# Tuning a minibinder against a four-helix bundle protein

The target is a four-helix bundle protein from the Patescibacteria group, possibly one domain of it: MPYNNYPKYNNYNRPSGGSYSPKKPVKSFMDLEIYQQALAASVAAAGITLIKDKKKKERIKEEAENLIIHNLLPCALGLPHLIAEAHSFRFGAGTDCLVLLEKTMVNCNKLVVYLEQVRDICQTSKEHDFFQELIKKYLYIRRKTLNLQRVWKKYIEHPDVPLPKLPLR

The starting design is a 73-residue minibinder: DDDDDFFDDEELSDEEFNNFLAFFDDAIDVYAAANGGHLTPEAKAYLLRKLRRMEKYLTKDQYDRLYDRVKNR

The site includes a helical stretch of the target from K144 to I156, with loop residues such as K27, R90, F91 and D160 nearby. The binder faces it with helices 1 and 2. All structures here are predicted, and every verdict on binding is computed from them rather than measured. Each design is made from, and compared with, the best so far, called the reference.

## 1. Y31->N

Y31->N is predicted to boost binding. In helix 1, the tyrosine rests against target L166, which the smaller, polar asparagine only grazes. No new contact explains the gain, although it suggests that an aromatic ring is unnecessary here. This design becomes the reference.

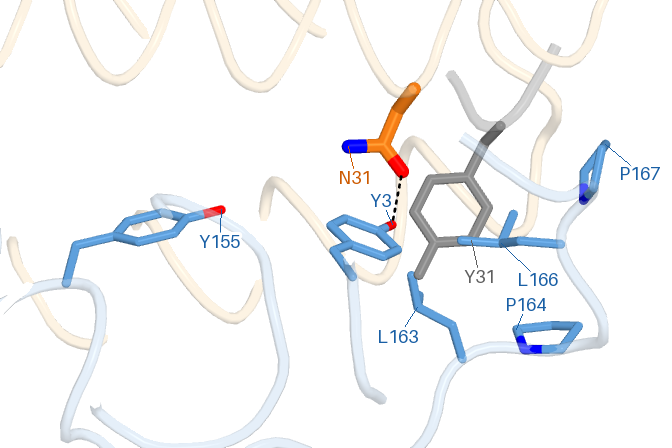
Y31->N near target Y155, P164 and L166, with the old side chain gray, the new one orange and target residues blue. These views use one predicted model apiece and draw its polar contacts as dashes; a bond that most other predictions lack is treated as absent in the text.

## 2. L12->F

The calculation favors L12->F. In the loop before helix 1, leucine touches target K154, while phenylalanine reaches both K154 and V151. Binder M54 also gains contact with target Y155. The broader ring probably covers more of the nonpolar surface formed by the valine and the lysine's hydrocarbon stem. F12 is carried forward.

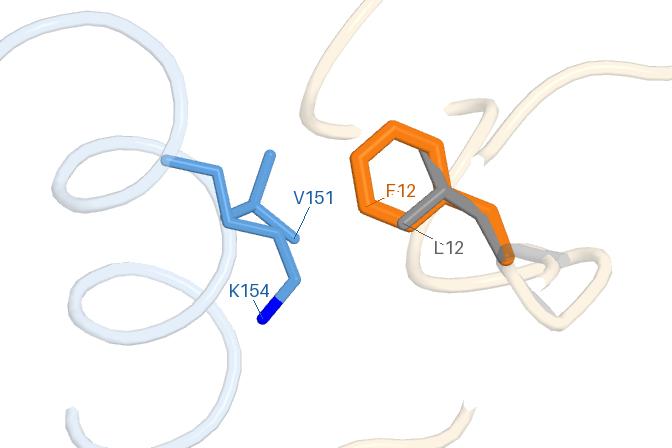
L12->F beside target V151 and K154.

## 3. V30->S, A43->E and L47->F

Together, V30->S, A43->E and L47->F are expected to hurt binding severely. Valine in helix 1 lies against target V26 and F91, but serine only skims P25 and F91 in a shifted pose. In helix 2, E43 gains a faint contact with target K165, and position 47 remains marginal to target Y155. Lost hydrophobic contact at position 30 is a plausible cause, but it is not tested alone. The reference stays.

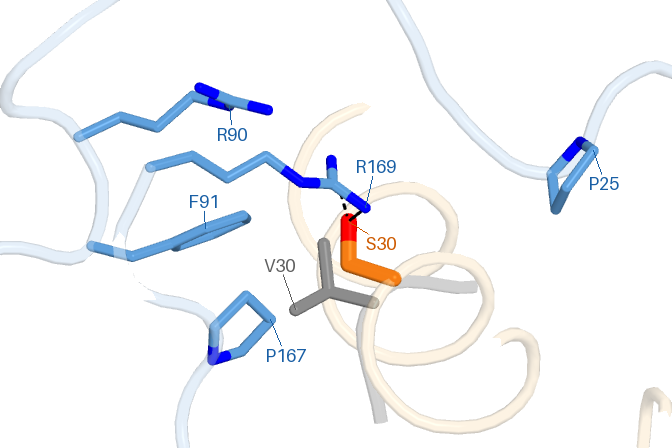
V30->S near target P25, R90 and F91.

## 4. E15->W, E16->W and N31->M

The combination of E15->W, E16->W and N31->M, all in helix 1, gives a much poorer predicted binder. W15 trades a salt bridge with target K144 for contact with N147 and V151. W16 keeps target V151 and adds K154, while M31 reaches target L166.

The pose moves, and although binder A27 gains target Y155, F12 loses both its partners and D26 no longer nestles against target R90. The tryptophans may displace F12, but no single mutation can be blamed, and none is kept.

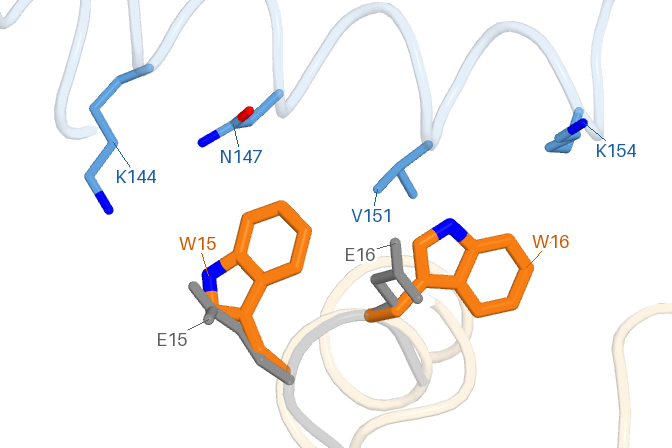
E15->W and E16->W with target K144, N147, V151 and K154.

## 5. A43->G

A43->G is predicted to be neutral. Neither residue at this helix 2 position makes lasting contact with the target, so removing the methyl group forfeits no interaction, even though the pose shifts. The reference keeps alanine.

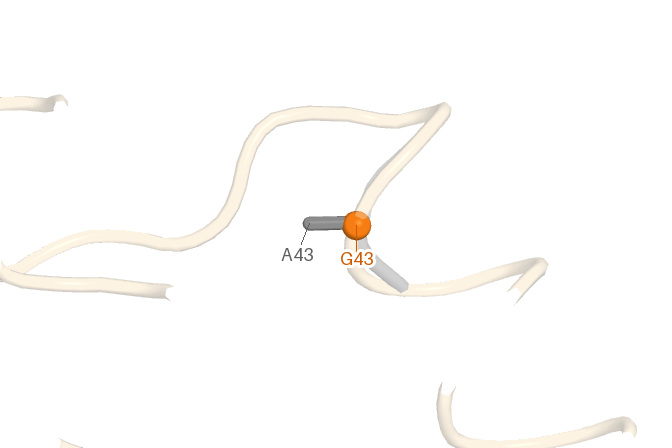
A43->G, with no target residue close enough to draw.

## 6. N31->W, E42->Y and Y57->E

The calculation strongly disfavors N31->W, E42->Y and Y57->E as a set. W31 and Y42 both meet target P164, where their predecessors have no steady partner. E57, in helix 2, retains contact with target K154 and adds a salt bridge to it. However, the binder repositions and its M54 loses target Y155. The added contacts evidently do not compensate, though the responsible mutation is unknown. The reference is unchanged.

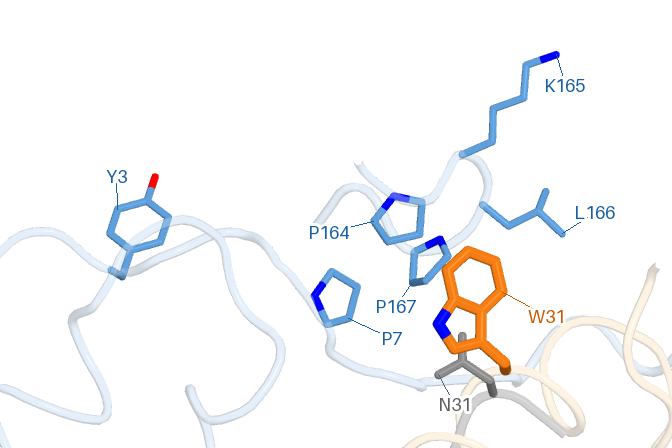
N31->W near target P164, L166 and P167.

## 7. V30->Y

With V30->Y, predicted binding is essentially unchanged. In a shifted pose, tyrosine keeps target F91, gives up V26, reaches L166 and P167, and hydrogen-bonds to the L166 backbone. The position appears to have room for a ring, but reaching this target loop brings no net benefit. V30 remains.

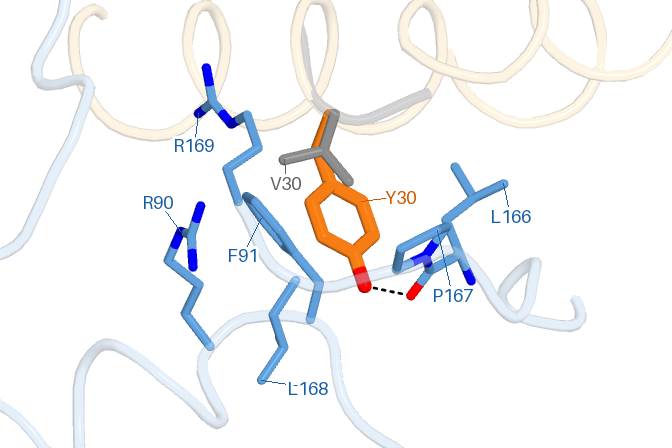
V30->Y with target F91, L166 and P167.

## 8. D8->T, N19->I and A34->H

Introducing D8->T, N19->I and A34->H yields a better predicted binder. In helix 1, I19 preserves asparagine's contacts with target L148 and V151 and adds N147. Loop residue T8 gives up aspartate's glancing contacts with target R150 and K154, and position 34 has no steady partner before or after. As the pose adjusts, binder D26 comes to rest against target K27.

Isoleucine is a natural match for a leucine and valine surface, but its contribution is not isolated. All three mutations enter the reference.

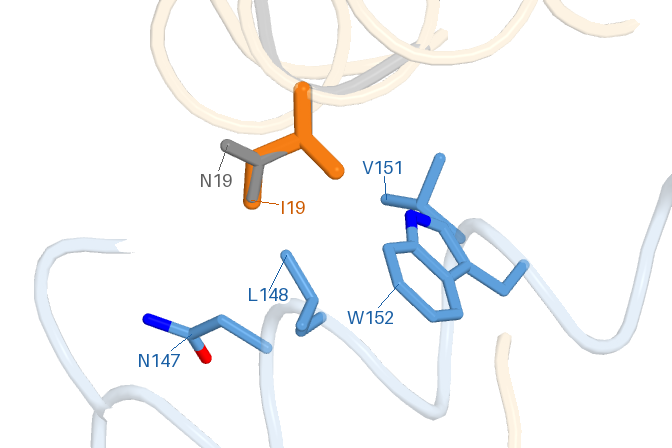
N19->I among target N147, L148, V151 and W152.

## 9. Y46->F

Y46->F is expected neither to help nor to hurt. The helix 2 tyrosine only brushes target Y155, D160 and L168, whereas phenylalanine settles against D160 as the pose shifts. The hydroxyl seems to contribute little, and the reference retains Y46.

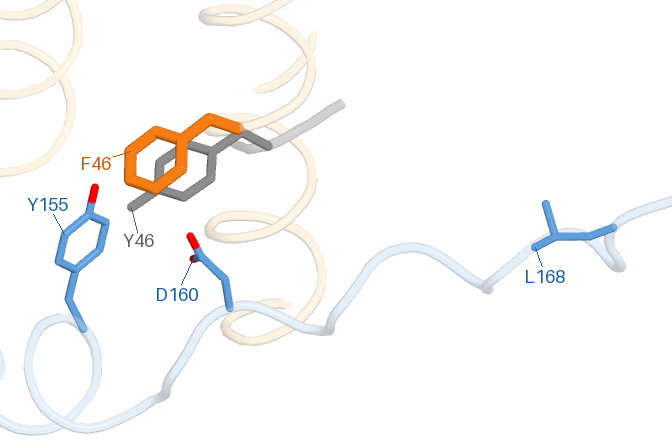
Y46->F near target Y155, D160 and L168.

## 10. F7->G

The calculation is indifferent to F7->G. The pose changes, but neither residue in this N-terminal loop position engages the target consistently, which probably explains why an entire ring is dispensable. The mutation is not adopted.

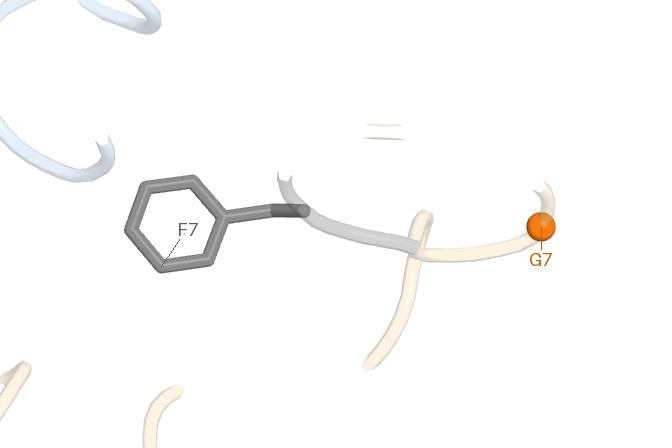
F7->G, with no target residue within drawing range.

## 11. F23->P

F23->P is predicted to be highly deleterious. In the reference, this helix 1 phenylalanine sits among target R90, F91, W152, Y155 and I156, a largely aromatic and hydrophobic pocket. With proline, the binder can no longer be placed reliably. Proline removes the aromatic ring and also lacks the backbone NH needed for helical hydrogen bonding, so either effect could contribute. F23 stays.

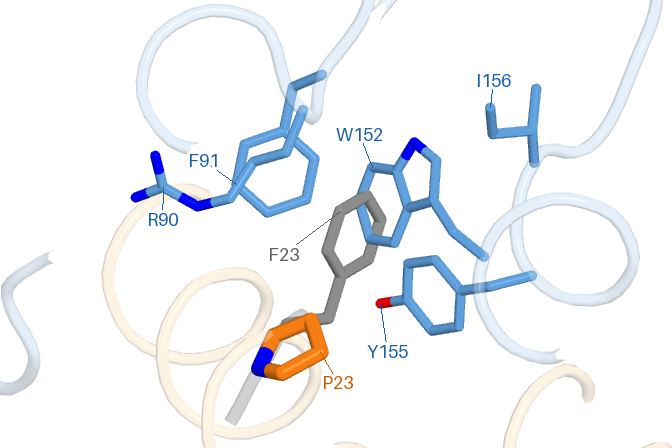
F23->P with target R90, F91, W152, Y155 and I156.

## 12. D3->V

D3->V leaves predicted binding about where it is. The pose shifts, but neither aspartate nor valine holds a target contact from the N-terminal loop, so this charge appears unimportant. The reference keeps D3.

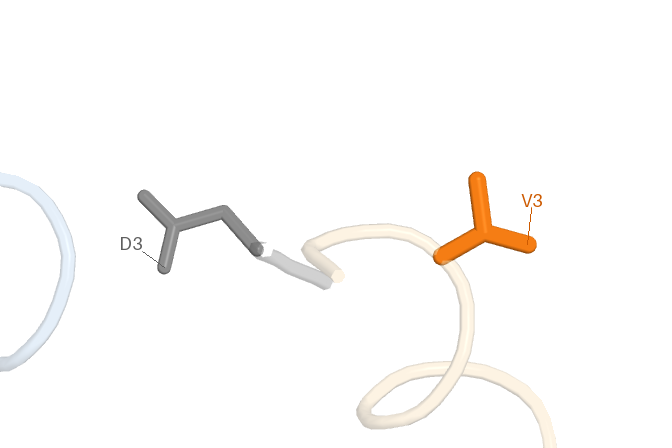
D3->V, with no target residue near enough to show.

## 13. A22->S

A22->S is neither favored nor disfavored by the calculation. Alanine in helix 1 lightly touches target K27, and serine, in a shifted pose, is just as loosely associated with target K24, P25 and V26. Binder D26 loses its close packing against target R90 without evident cost. Either small residue seems acceptable at this edge, and alanine is retained.

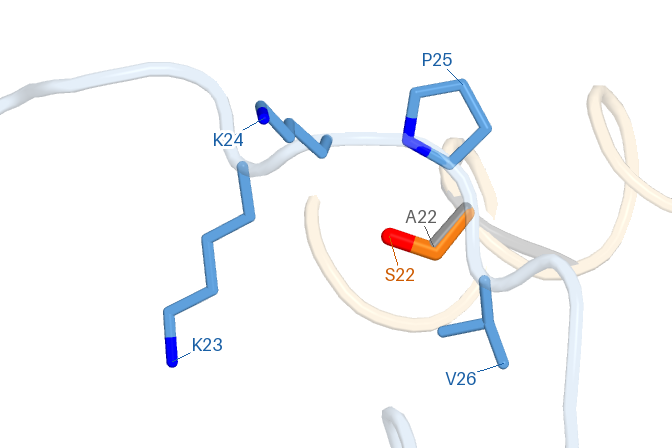
A22->S beside target K23, K24, P25 and V26.

## 14. F6->I, E16->I and F23->I

Combining F6->I, E16->I and F23->I is predicted to diminish binding sharply. No trustworthy pose emerges, so only the old contacts can guide interpretation. Loop residue F6 has no steady partner, E16 touches target V151 and forms a salt bridge with R150, and F23 fills the aromatic pocket.

Isoleucine cannot form that salt bridge and may fill the pocket poorly. The result agrees with F23->P in pointing to the ring, without proving it responsible. The reference stands.

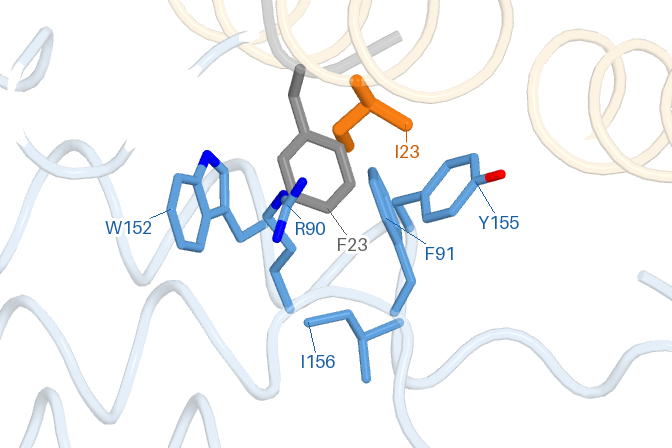
F23->I, laid onto the reference pose, with target R90, F91, W152, Y155 and I156.

## 15. K60->P

For K60->P, the predicted effect is neutral. Neither side chain engages the target steadily, although the pose moves. The position lies near the start of helix 3, where proline is generally easier to accommodate than in mid-helix. K60 is kept.

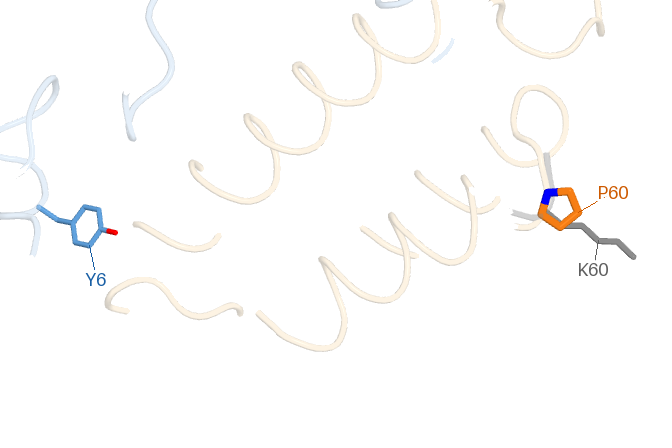
K60->P near target Y6.

## 16. D26->P

D26->P is expected to hurt binding greatly. Aspartate in helix 1 lies against target K27, R90 and F91 and forms a salt bridge with R90. Proline keeps only F91, and the pose shifts. An acid suits this basic patch, so losing it probably matters, but helix distortion could also account for the result. The reference retains D26.

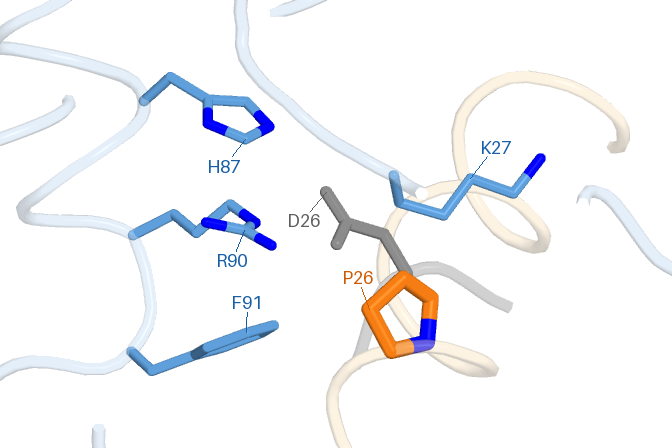
D26->P with target K27, H87, R90 and F91.

## 17. Y63->V

Y63->V makes an equivalent predicted binder. Despite a change in pose, neither residue at this helix 3 position has a lasting target contact, so the ring appears to add nothing directly to the interface. The reference is unchanged.

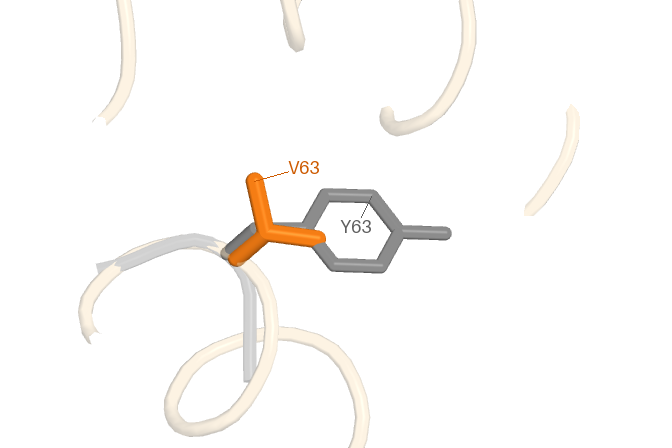
Y63->V, with no target residue close enough to appear.

## The resulting design and what the target wants

The best design comes from step 8 and carries D8->T, L12->F, N19->I, Y31->N and A34->H. It is a far better predicted binder than the starting design, and its interface is modelled with confidence.

Its sequence is: DDDDDFFTDEEFSDEEFNIFLAFFDDAIDVNAAHNGGHLTPEAKAYLLRKLRRMEKYLTKDQYDRLYDRVKNR

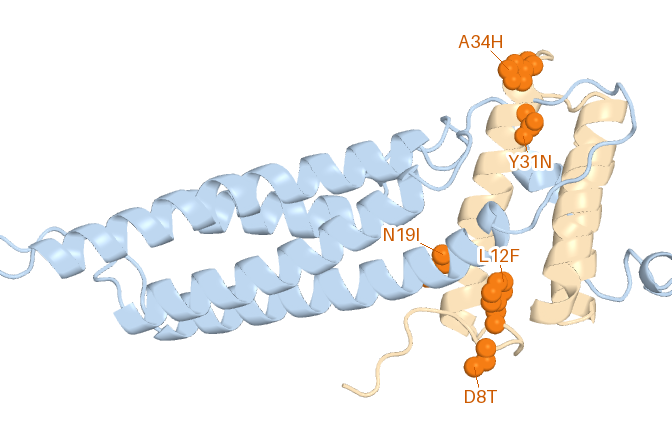
The final complex, with the target pale blue, the binder pale orange and side chains that differ from the start as orange spheres.

The predictions favor a hydrophobic face on binder helix 1, centered on F23 in the pocket lined by target F91, W152, Y155 and I156. Binder I19, F20 and F24 cover the neighboring surface of target L148, V151 and Y155, while A27 and V30 meet target F91. Phenylalanine is preferred to leucine at binder position 12, over target V151 and K154, and asparagine to tyrosine at position 31.

Complementary charges surround this core. Binder E15, E16 and D26 pair with target K144, R150 and R90, respectively. From helix 2, binder R49 and R53 pair with target D160, K50 hydrogen-bonds to the backbone of target Y155, and M54 and Y57 lie against target K154. These helix 2 roles rest on modelled contacts, since none is tested by a single mutation.

The calculations argue against proline at binder positions 23 and 26. Less directly, from combined mutations, they caution against replacing the F23 ring, exchanging the helix 1 glutamates for hydrophobic residues, putting serine at position 30 or restoring bulk at position 31. The mutations tried at binder positions 3, 7, 60 and 63 make little difference, so the predictions favor attention to the hydrophobic core and its charged rim.